# Nanobody designs against a DUF2480 family protein

The target was a DUF2480 family protein from Bacteroidota, possibly one domain of it.

Target sequence: MEASKNETKGEIRNRVDESGLLQLDLDRISEIRCVELDFTKWLWKGLVVKERDFRKNLEELDVDIYKGLGVGLCCTDEAIVPDWAWMLIASKLSVAEFVVVGGIKSAELEALKRAIENLPIDDYLDRKVVVRGCANSGGAETLVQIQQKLQPVVSSLMFGESCSTVPVYKKAKRKE

Starting nanobody, numbered sequentially along the chain: EVQLVESGGGLVQAGGSLRLSCVASGIDIKDNILAWYRQPPGNERDWVATIITGYLRYADSVKGRFTVSRDNAKNTLYLQMNSLEPEDTATYYCWDNKEFIWGQGTLVTVSS

In silico complex, binder last:
């Protein structure tokens, strides 16, 4: 049950080949499973938070179900949710890996952003890197994030498959 | 209307096996967090197992003996219980994270 997260985080996102080209697959760098918590049903008539009822639903929720997961909090757009209710539900979910507002897509985006932020930069120093990914999970935001994270340390940065890449950056040689 | 209905409980001798089912109606269980809980007589409800696609967790007390699974085509959650012990005597409930609903429970009694 409790696999070491430290050991699995870095092992599957990189491939090293004999030319020194590293492939970074955005579809595989996050290991955090994400779920949605839609609390619309806890609201009176699906619209209004009543503090006693809201706290009762939270108390009855086994929050340990969410341990290790990325949780996306959401509620119907029609609801009037006071600021304290967002903080209360997030506080009760402290066992989760993280909590964000938004549904499953917001949680998946946050998981990917965290994986990019935590990339072991030293592994990419002066390497040629190809960023791969066909997933729409991160979109332009995460592509810009990974470009900004990697370009200062790599010798070149490319996007696409290893035999069909689009150059993004190549470190200037020389000049003394 | 959304319902979870457990079945398959009964009386079984220690060391025996039993398979519980939880049939969902009114919701699609695909991609939900689904869980089994149990409530021993006179005690609070305890977590047993959780399933999400590609992710399974078990309470330490049932690891290696119980297996949770799901059949999306039948909209059904299963709990296979092997090597049953008298301590496994309880009413077993399924739970769904989309609607926050419980089934009505199915009683498992394990005799020595």
């Amino acid at each position: 049950m409790e696999a070491s997260k430290n050991e699995t985080k870095g092992e599957i996102r990189n491939r090293v080949d004999e030319s020194g080209l590293l492939q970074l697959d955005l579809d595989r760098i996050s290991e955090i499973r994400c779920v949605e918590l839609d609390f619309t049903k806890w609201l009176w008539k699906g619209l209004v938070v009543k503090e006693r009822d809201f706290r009762k639903n939270l108390e009855e929720l086994d929050v340990d179900i969410y341990k290790g997961l990325g949780v996306g909090l959401c509620c119907t757009d029609e609801a009037i949710v006071p600021d304290w209710a967002w903080m209360l539900i997030a506080s009760k979910l402290s066992v989760a890996e993280f909590v964000v507002v938004g549904g499953i897509k917001s949680a998946e985006l946050e998981a990917l952003k965290r994986a990019i932020e935590n990339l072991p930069i030293d592994d990419y120093l002066d390497r040629k890197v190809v960023v791969r990914g066909c997933a729409n999970s991160g979109g332009a935001e995460t592509l810009v994030q990974i470009q900004q994270k990697l370009q200062p340390v790599v010798s070149s940065l490319m996007f696409g498959e290893s035999c069909s890449t689009v150059p993004v950056y190549k470190k200037a040689k020389r000049k003394e | 209307e959304v319902q979870l209905v457990e079945s398959g409980g009964g009386l079984v001798q220690a060391g025996g096996s039993l398979r519980l089912s939880c049939v969902a109606s009114g919701i699609d269980i695909k991609d939900n967090i689904l869980a089994w809980y149990r409530q021993p007589p006179g005690n609070e409800r305890d977590w047993v197992a959780t399933i999400i696609t590609g992710y399974l967790r078990y309470a330490d007390s049932v690891k290696g003996r119980f297996t949770v699974s799901r059949d999306n085509a039948k909209n059904t959650l299963y709990l296979q219980m092997n090597s049953l012990e008298p301590e496994d005597t309880a009413t077993y409930y399924c739970w769904d994270n989309k609607e926050f609903i419980w089934g009505q429970g199915t009683l498992v009694t394990v005799s020595s």

All structures, and all verdicts on whether an edit strengthened, weakened or maintained binding, were computed rather than measured.

## Design 1: N32D

N32D was predicted to diminish binding. The binder's Asn32, in CDR1, had no steady contact with the target, and with aspartate there the complex could not be modelled reliably. The contacts did not explain why a negative charge here was costly. The starting nanobody remained the parent sequence.

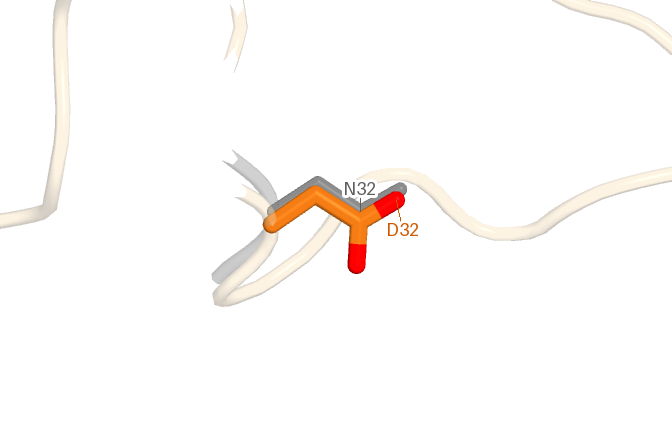
Close-up of N32D, with the old side chain gray and the new one orange; target residues, blue in these close-ups, are too distant to appear here. The close-ups each come from a single predicted structure, whose polar contacts are dashed; only those that persist from model to model count as bonds in the text.

## Design 2: N97L

N97L was predicted to impair binding severely and was discarded. In CDR3, the binder's Asn97 had hydrogen-bonded to the backbone of target Glu36, a strand residue. Leucine is similar in size but its side chain cannot form that bond, which may be why no dependable binding arrangement emerged.

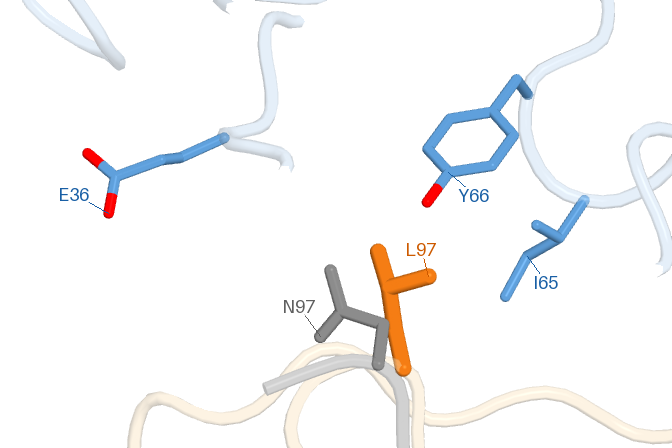
N97L beside target Glu36, Ile65 and Tyr66.

## Design 3: F100E

F100E was far inferior by the score and was also dropped. The binder's CDR3 residue Phe100 had rested against target Leu37, Asp38, Trp42 and Leu61, whereas the glutamate variant could not be placed with confidence. A carboxylate was probably a poor match for three hydrophobic side chains and an acidic neighbour.

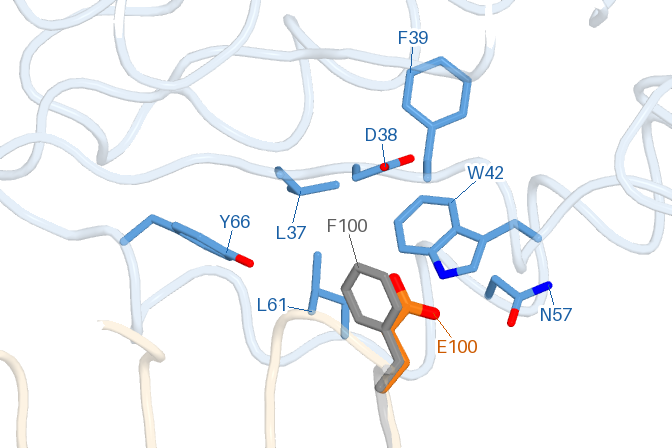
F100E laid onto the parent's pose, with target residues including Leu37, Asp38, Trp42 and Leu61.

## Design 4: I52L

I52L was predicted to boost binding greatly and became the parent sequence. The binder's Ile52, in CDR2, had touched target Arg33, Val35 and Leu69, while leucine kept only Leu69. Elsewhere, binder Ile33 gained contact with target Leu69, and binder Tyr55 hydrogen-bonded to the backbone of target Lys67. Binder Arg57 also came close to that lysine, a potentially repulsive pairing.

Since the edited residue itself lost contacts, the benefit may have been indirect. Moving the side-chain branch away from the backbone could have let its neighbours settle better against the target's loop.

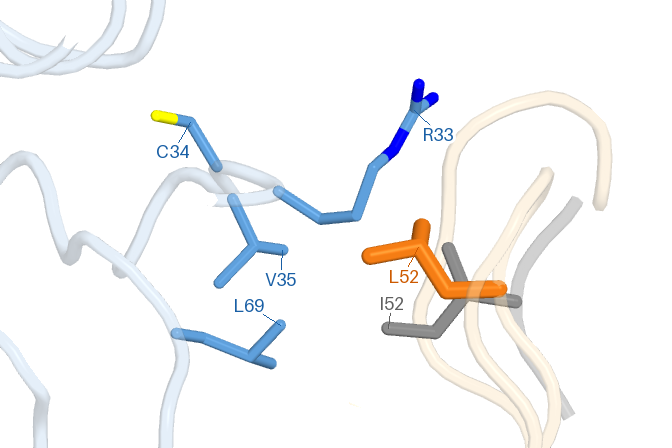
I52L with target Arg33, Cys34, Val35 and Leu69.

## Design 5: N32D

On the parent sequence carrying I52L, N32D was predicted to be very harmful and was rejected. Neither asparagine nor aspartate at this binder position held a steady contact with the target. An effect on CDR1 shape or overall charge was possible, but the contacts again offered no explanation.

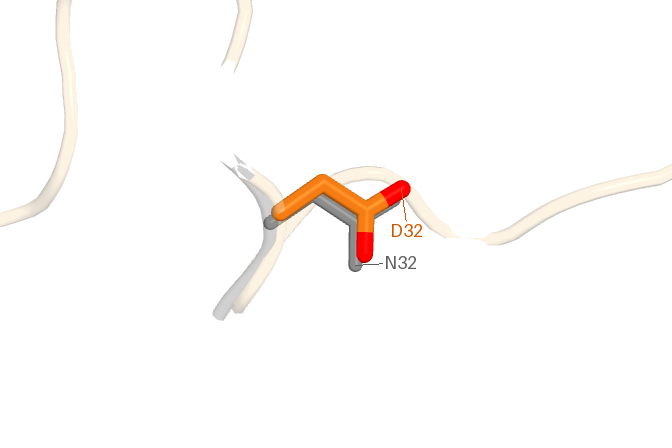
N32D, with no target residue near enough to be drawn.

## Design 6: T50S

T50S was predicted to improve binding and joined I52L in the parent sequence. At this CDR2 position, both threonine and serine lay against the target's helical Ile65. Binder Leu52 now reached target Val35, binder Tyr55 met target Gly68, and binder Asn97 added a hydrogen bond to target Tyr66. Binder Arg57 was no longer close to the like charge of target Lys67. Removing one methyl group may have allowed a closer fit across the interface.

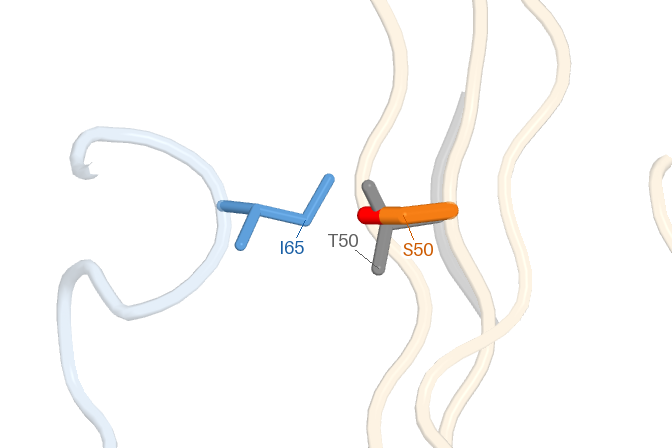
T50S next to target Ile65.

## Design 7: N97R

N97R was predicted to diminish binding sharply and was not kept. The binder's Asn97 had been hydrogen-bonding to both the Glu36 backbone and Tyr66 of the target, and the arginine variant gave no trustworthy complex. Arginine can donate hydrogen bonds, but its polar end probably extended too far for a site that suited a short amide.

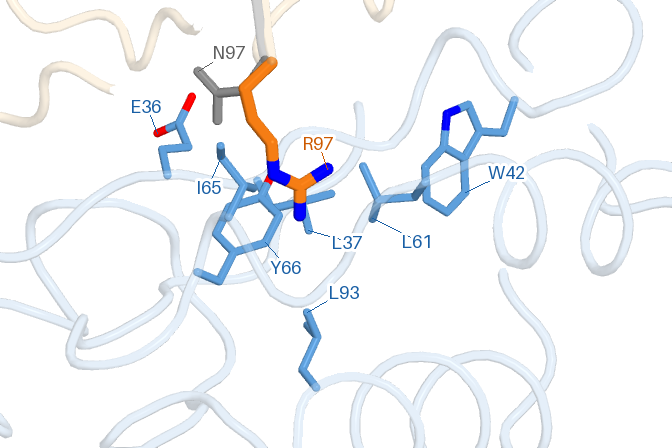
N97R laid onto the parent's pose, with target residues including Glu36, Leu37, Ile65 and Tyr66.

## Design 8: F100M

F100M was predicted to be harmless, though it offered no gain and was not adopted. Binder Met100 kept the phenylalanine's contacts with target Leu37 and Trp42 but missed Leu61. The contacts of binder Leu52 with target Val35 and binder Tyr55 with target Gly68 also lapsed. A long hydrophobic side chain apparently sufficed here without an aromatic ring.

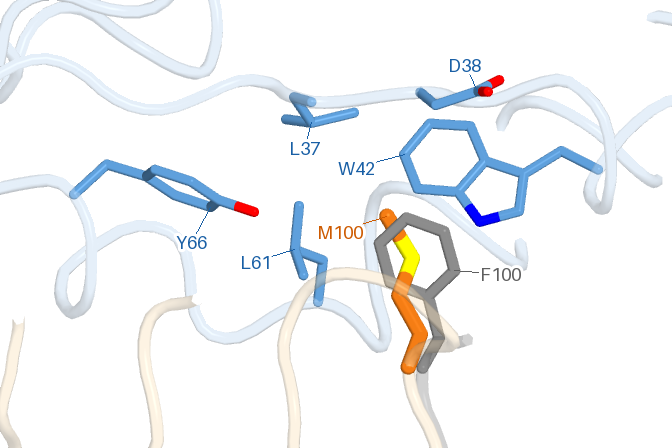
F100M among target Leu37, Asp38, Trp42, Leu61 and Tyr66.

## Design 9: E99G

E99G was inferior by the score, so the parent sequence stood. The binder's Glu99, in CDR3, had lain against the target's helical Lys41 and formed a salt bridge with it, whereas glycine only grazed that residue. Binder Leu52, Tyr55 and Asn97 also lost their respective contacts with target Val35, Gly68 and Tyr66. The missing charge pair was a likely cause, perhaps compounded by a more flexible loop.

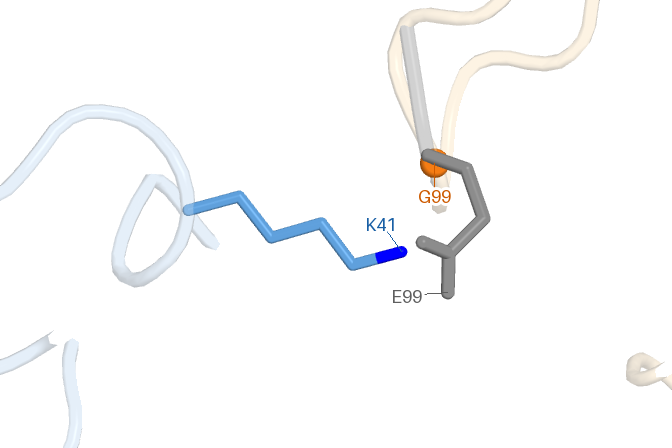
E99G opposite target Lys41.

## Design 10: G54D

G54D left predicted binding essentially unchanged and was not carried forward. The binder's Gly54, in CDR2, had only brushed target Arg33. Aspartate formed a salt bridge with that arginine, while binder Tyr55 lost contact with target Gly68. The new charge pair may have done little more than replace favorable interactions with water.

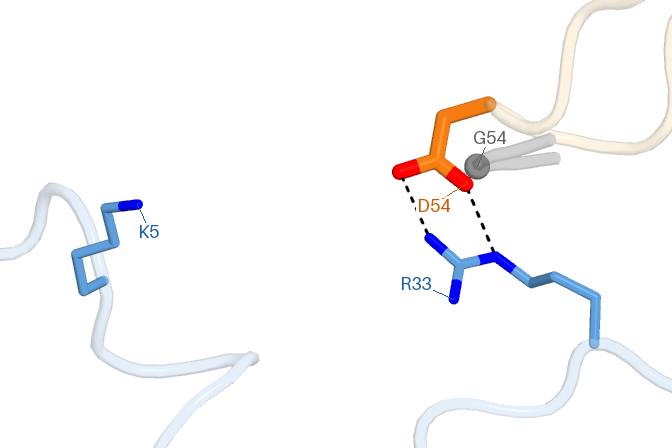
G54D with target Lys5 and Arg33.

## Design 11: G54N

G54N was likewise predicted to be neutral, and the parent sequence kept its glycine. Binder Asn54 turned the marginal contact with target Arg33 into a hydrogen bond, and binder Arg57 gained one to the backbone of target Ile65. However, binder Tyr55 lost both its bond to the target's Lys67 backbone and its contact with Gly68. Gains and losses seemed to cancel.

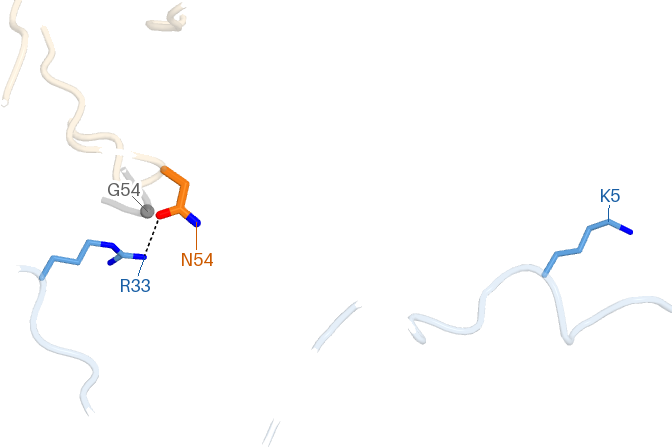
G54N near target Lys5 and Arg33.

## Design 12: L52Y

By the score, L52Y was level with the parent sequence and did not replace it. Binder Tyr52 retained the leucine's contacts with target Val35 and Leu69, added Arg33 and Cys34, and hydrogen-bonded to the Cys34 backbone. Binder Thr53 also gained a hydrogen bond to target Arg33. In exchange, binder Ile33, Tyr55 and Asn97 lost their respective contacts with target Leu69, Gly68 and Tyr66. The ring evidently found room, but perhaps at the expense of the surrounding fit.

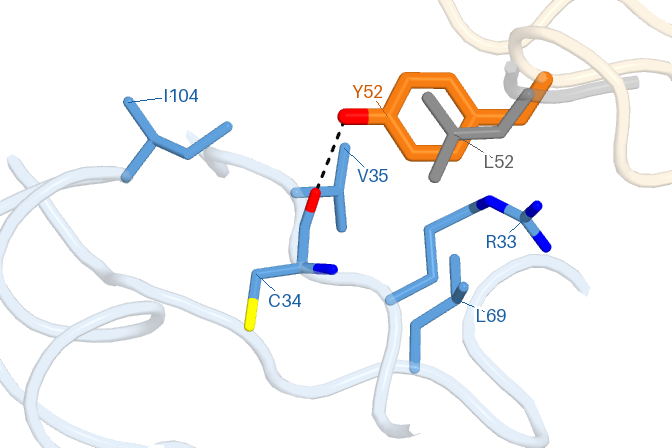
L52Y with target Arg33, Cys34, Val35, Leu69 and Ile104.

## Design 13: Y55L

Y55L was predicted to preserve binding without improving it and was set aside. The binder's CDR2 residue Tyr55 had touched target Arg33, Gly68 and Leu69 and hydrogen-bonded to the Lys67 backbone. Leucine kept only Arg33, and binder Ile33 lost contact with target Leu69. Binder Arg57 picked up a hydrogen bond to the target's Lys67 backbone, which may have compensated.

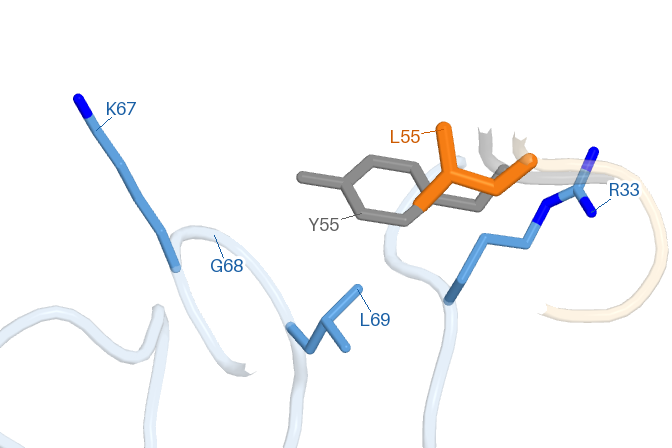
Y55L alongside target Arg33, Lys67, Gly68 and Leu69.

## Design 14: A35R

A35R was predicted to be highly harmful and was discarded. The binder's Ala35, in CDR1, had made only glancing contact with target Ile65, and the arginine variant had no reliable placement on the target. A long, charged side chain probably crowded this hydrophobic spot, so the slight contact had not necessarily meant spare room.

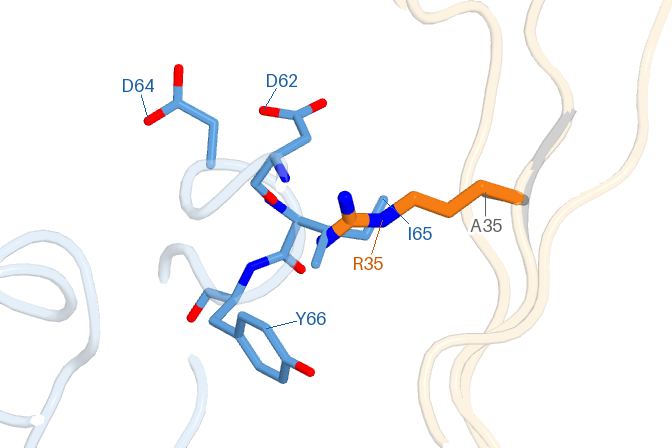
A35R laid onto the parent's pose, with target Asp62, Asp64, Ile65 and Tyr66.

## Design 15: N97W

N97W was far inferior by the score and was rejected. Replacing binder Asn97, with its hydrogen bonds to the target's Glu36 backbone and Tyr66, again left the complex uncertain. Taken with leucine and arginine, the bulky tryptophan suggested that this site required both compact size and well-placed polar atoms.

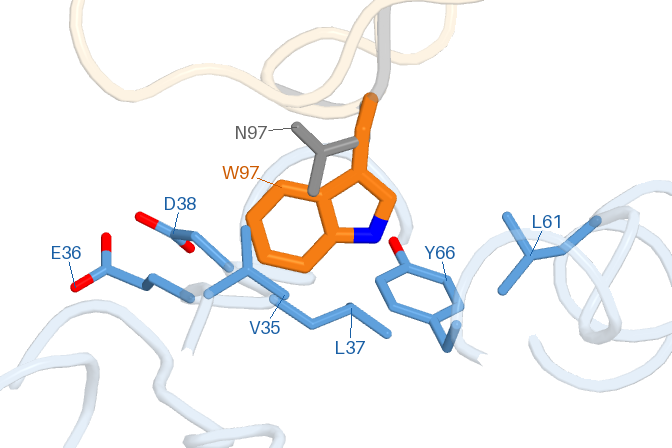
N97W laid onto the parent's pose, with target residues including Val35, Glu36, Leu37 and Tyr66.

## Design 16: F100N

F100N was predicted to impair binding substantially and was not retained. Where binder Phe100 had nestled against target Leu37, Trp42 and Leu61, asparagine merely skimmed target Trp42 and Asn57. Binder Tyr55 also lost contact with target Gly68. A short polar side chain probably left the hydrophobic patch poorly covered.

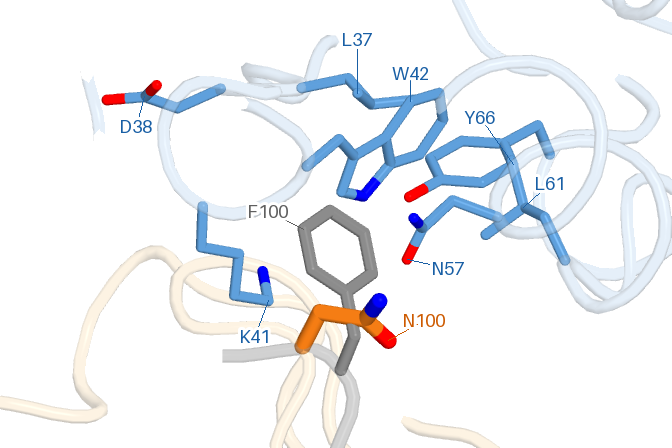
F100N with target residues including Leu37, Trp42, Asn57 and Leu61.

## Design 17: F100A

F100A was predicted to diminish binding greatly, leaving the parent sequence unchanged. With the binder's phenylalanine cut back to a methyl group, no credible complex was obtained. Alanine was presumably too short to reach across target Leu37, Trp42 and Leu61, so nonpolar character alone did not appear sufficient.

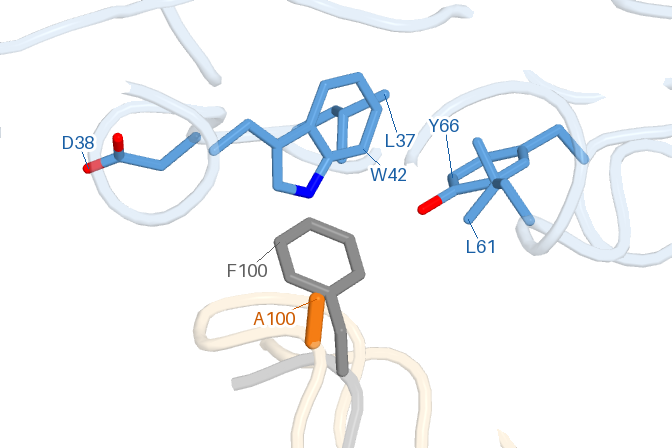
F100A with target Leu37, Asp38, Trp42, Leu61 and Tyr66.

## The best design

The best design carried I52L and T50S, two conservative CDR2 edits. It was far superior to the starting nanobody by the score, and its interface was predicted with moderate confidence.

Final sequence: EVQLVESGGGLVQAGGSLRLSCVASGIDIKDNILAWYRQPPGNERDWVASILTGYLRYADSVKGRFTVSRDNAKNTLYLQMNSLEPEDTATYYCWDNKEFIWGQGTLVTVSS

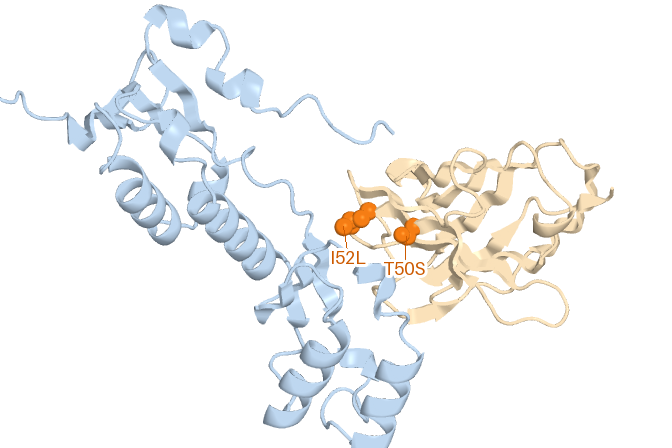
The whole final complex, with the target pale blue, the binder pale orange and the side chains changed by T50S and I52L as orange spheres.

## What this target wants from a binder

In CDR3, the predictions favored a large hydrophobic residue at binder position 100, either phenylalanine or methionine, against target Leu37 and Trp42. They favored asparagine at binder position 97, bonding to the target's Glu36 backbone and Tyr66, and glutamate at 99, paired with target Lys41.

In CDR2, they favored serine over threonine at binder position 50, beside target Ile65, and leucine over isoleucine at 52, against target Val35 and Leu69. Tyrosine did about as well as leucine at 52. Binder positions 54 and 55 tolerated the edits tried, and added polar bonds to target Arg33 brought no net predicted gain.

Other contacts were modelled but never tested by an edit. Binder Ile33 and Trp95 flanked target Ile65, while binder Tyr37 hydrogen-bonded to target Asp62 and binder Arg57 to the backbone of target Asp64.

On the binder, the predictions argued against small or polar residues at 100, larger or nonpolar replacements at 97, glycine at 99, arginine at 35 and aspartate at 32. Overall, they favored preserving the CDR3 contacts while making small adjustments to the shape of CDR2.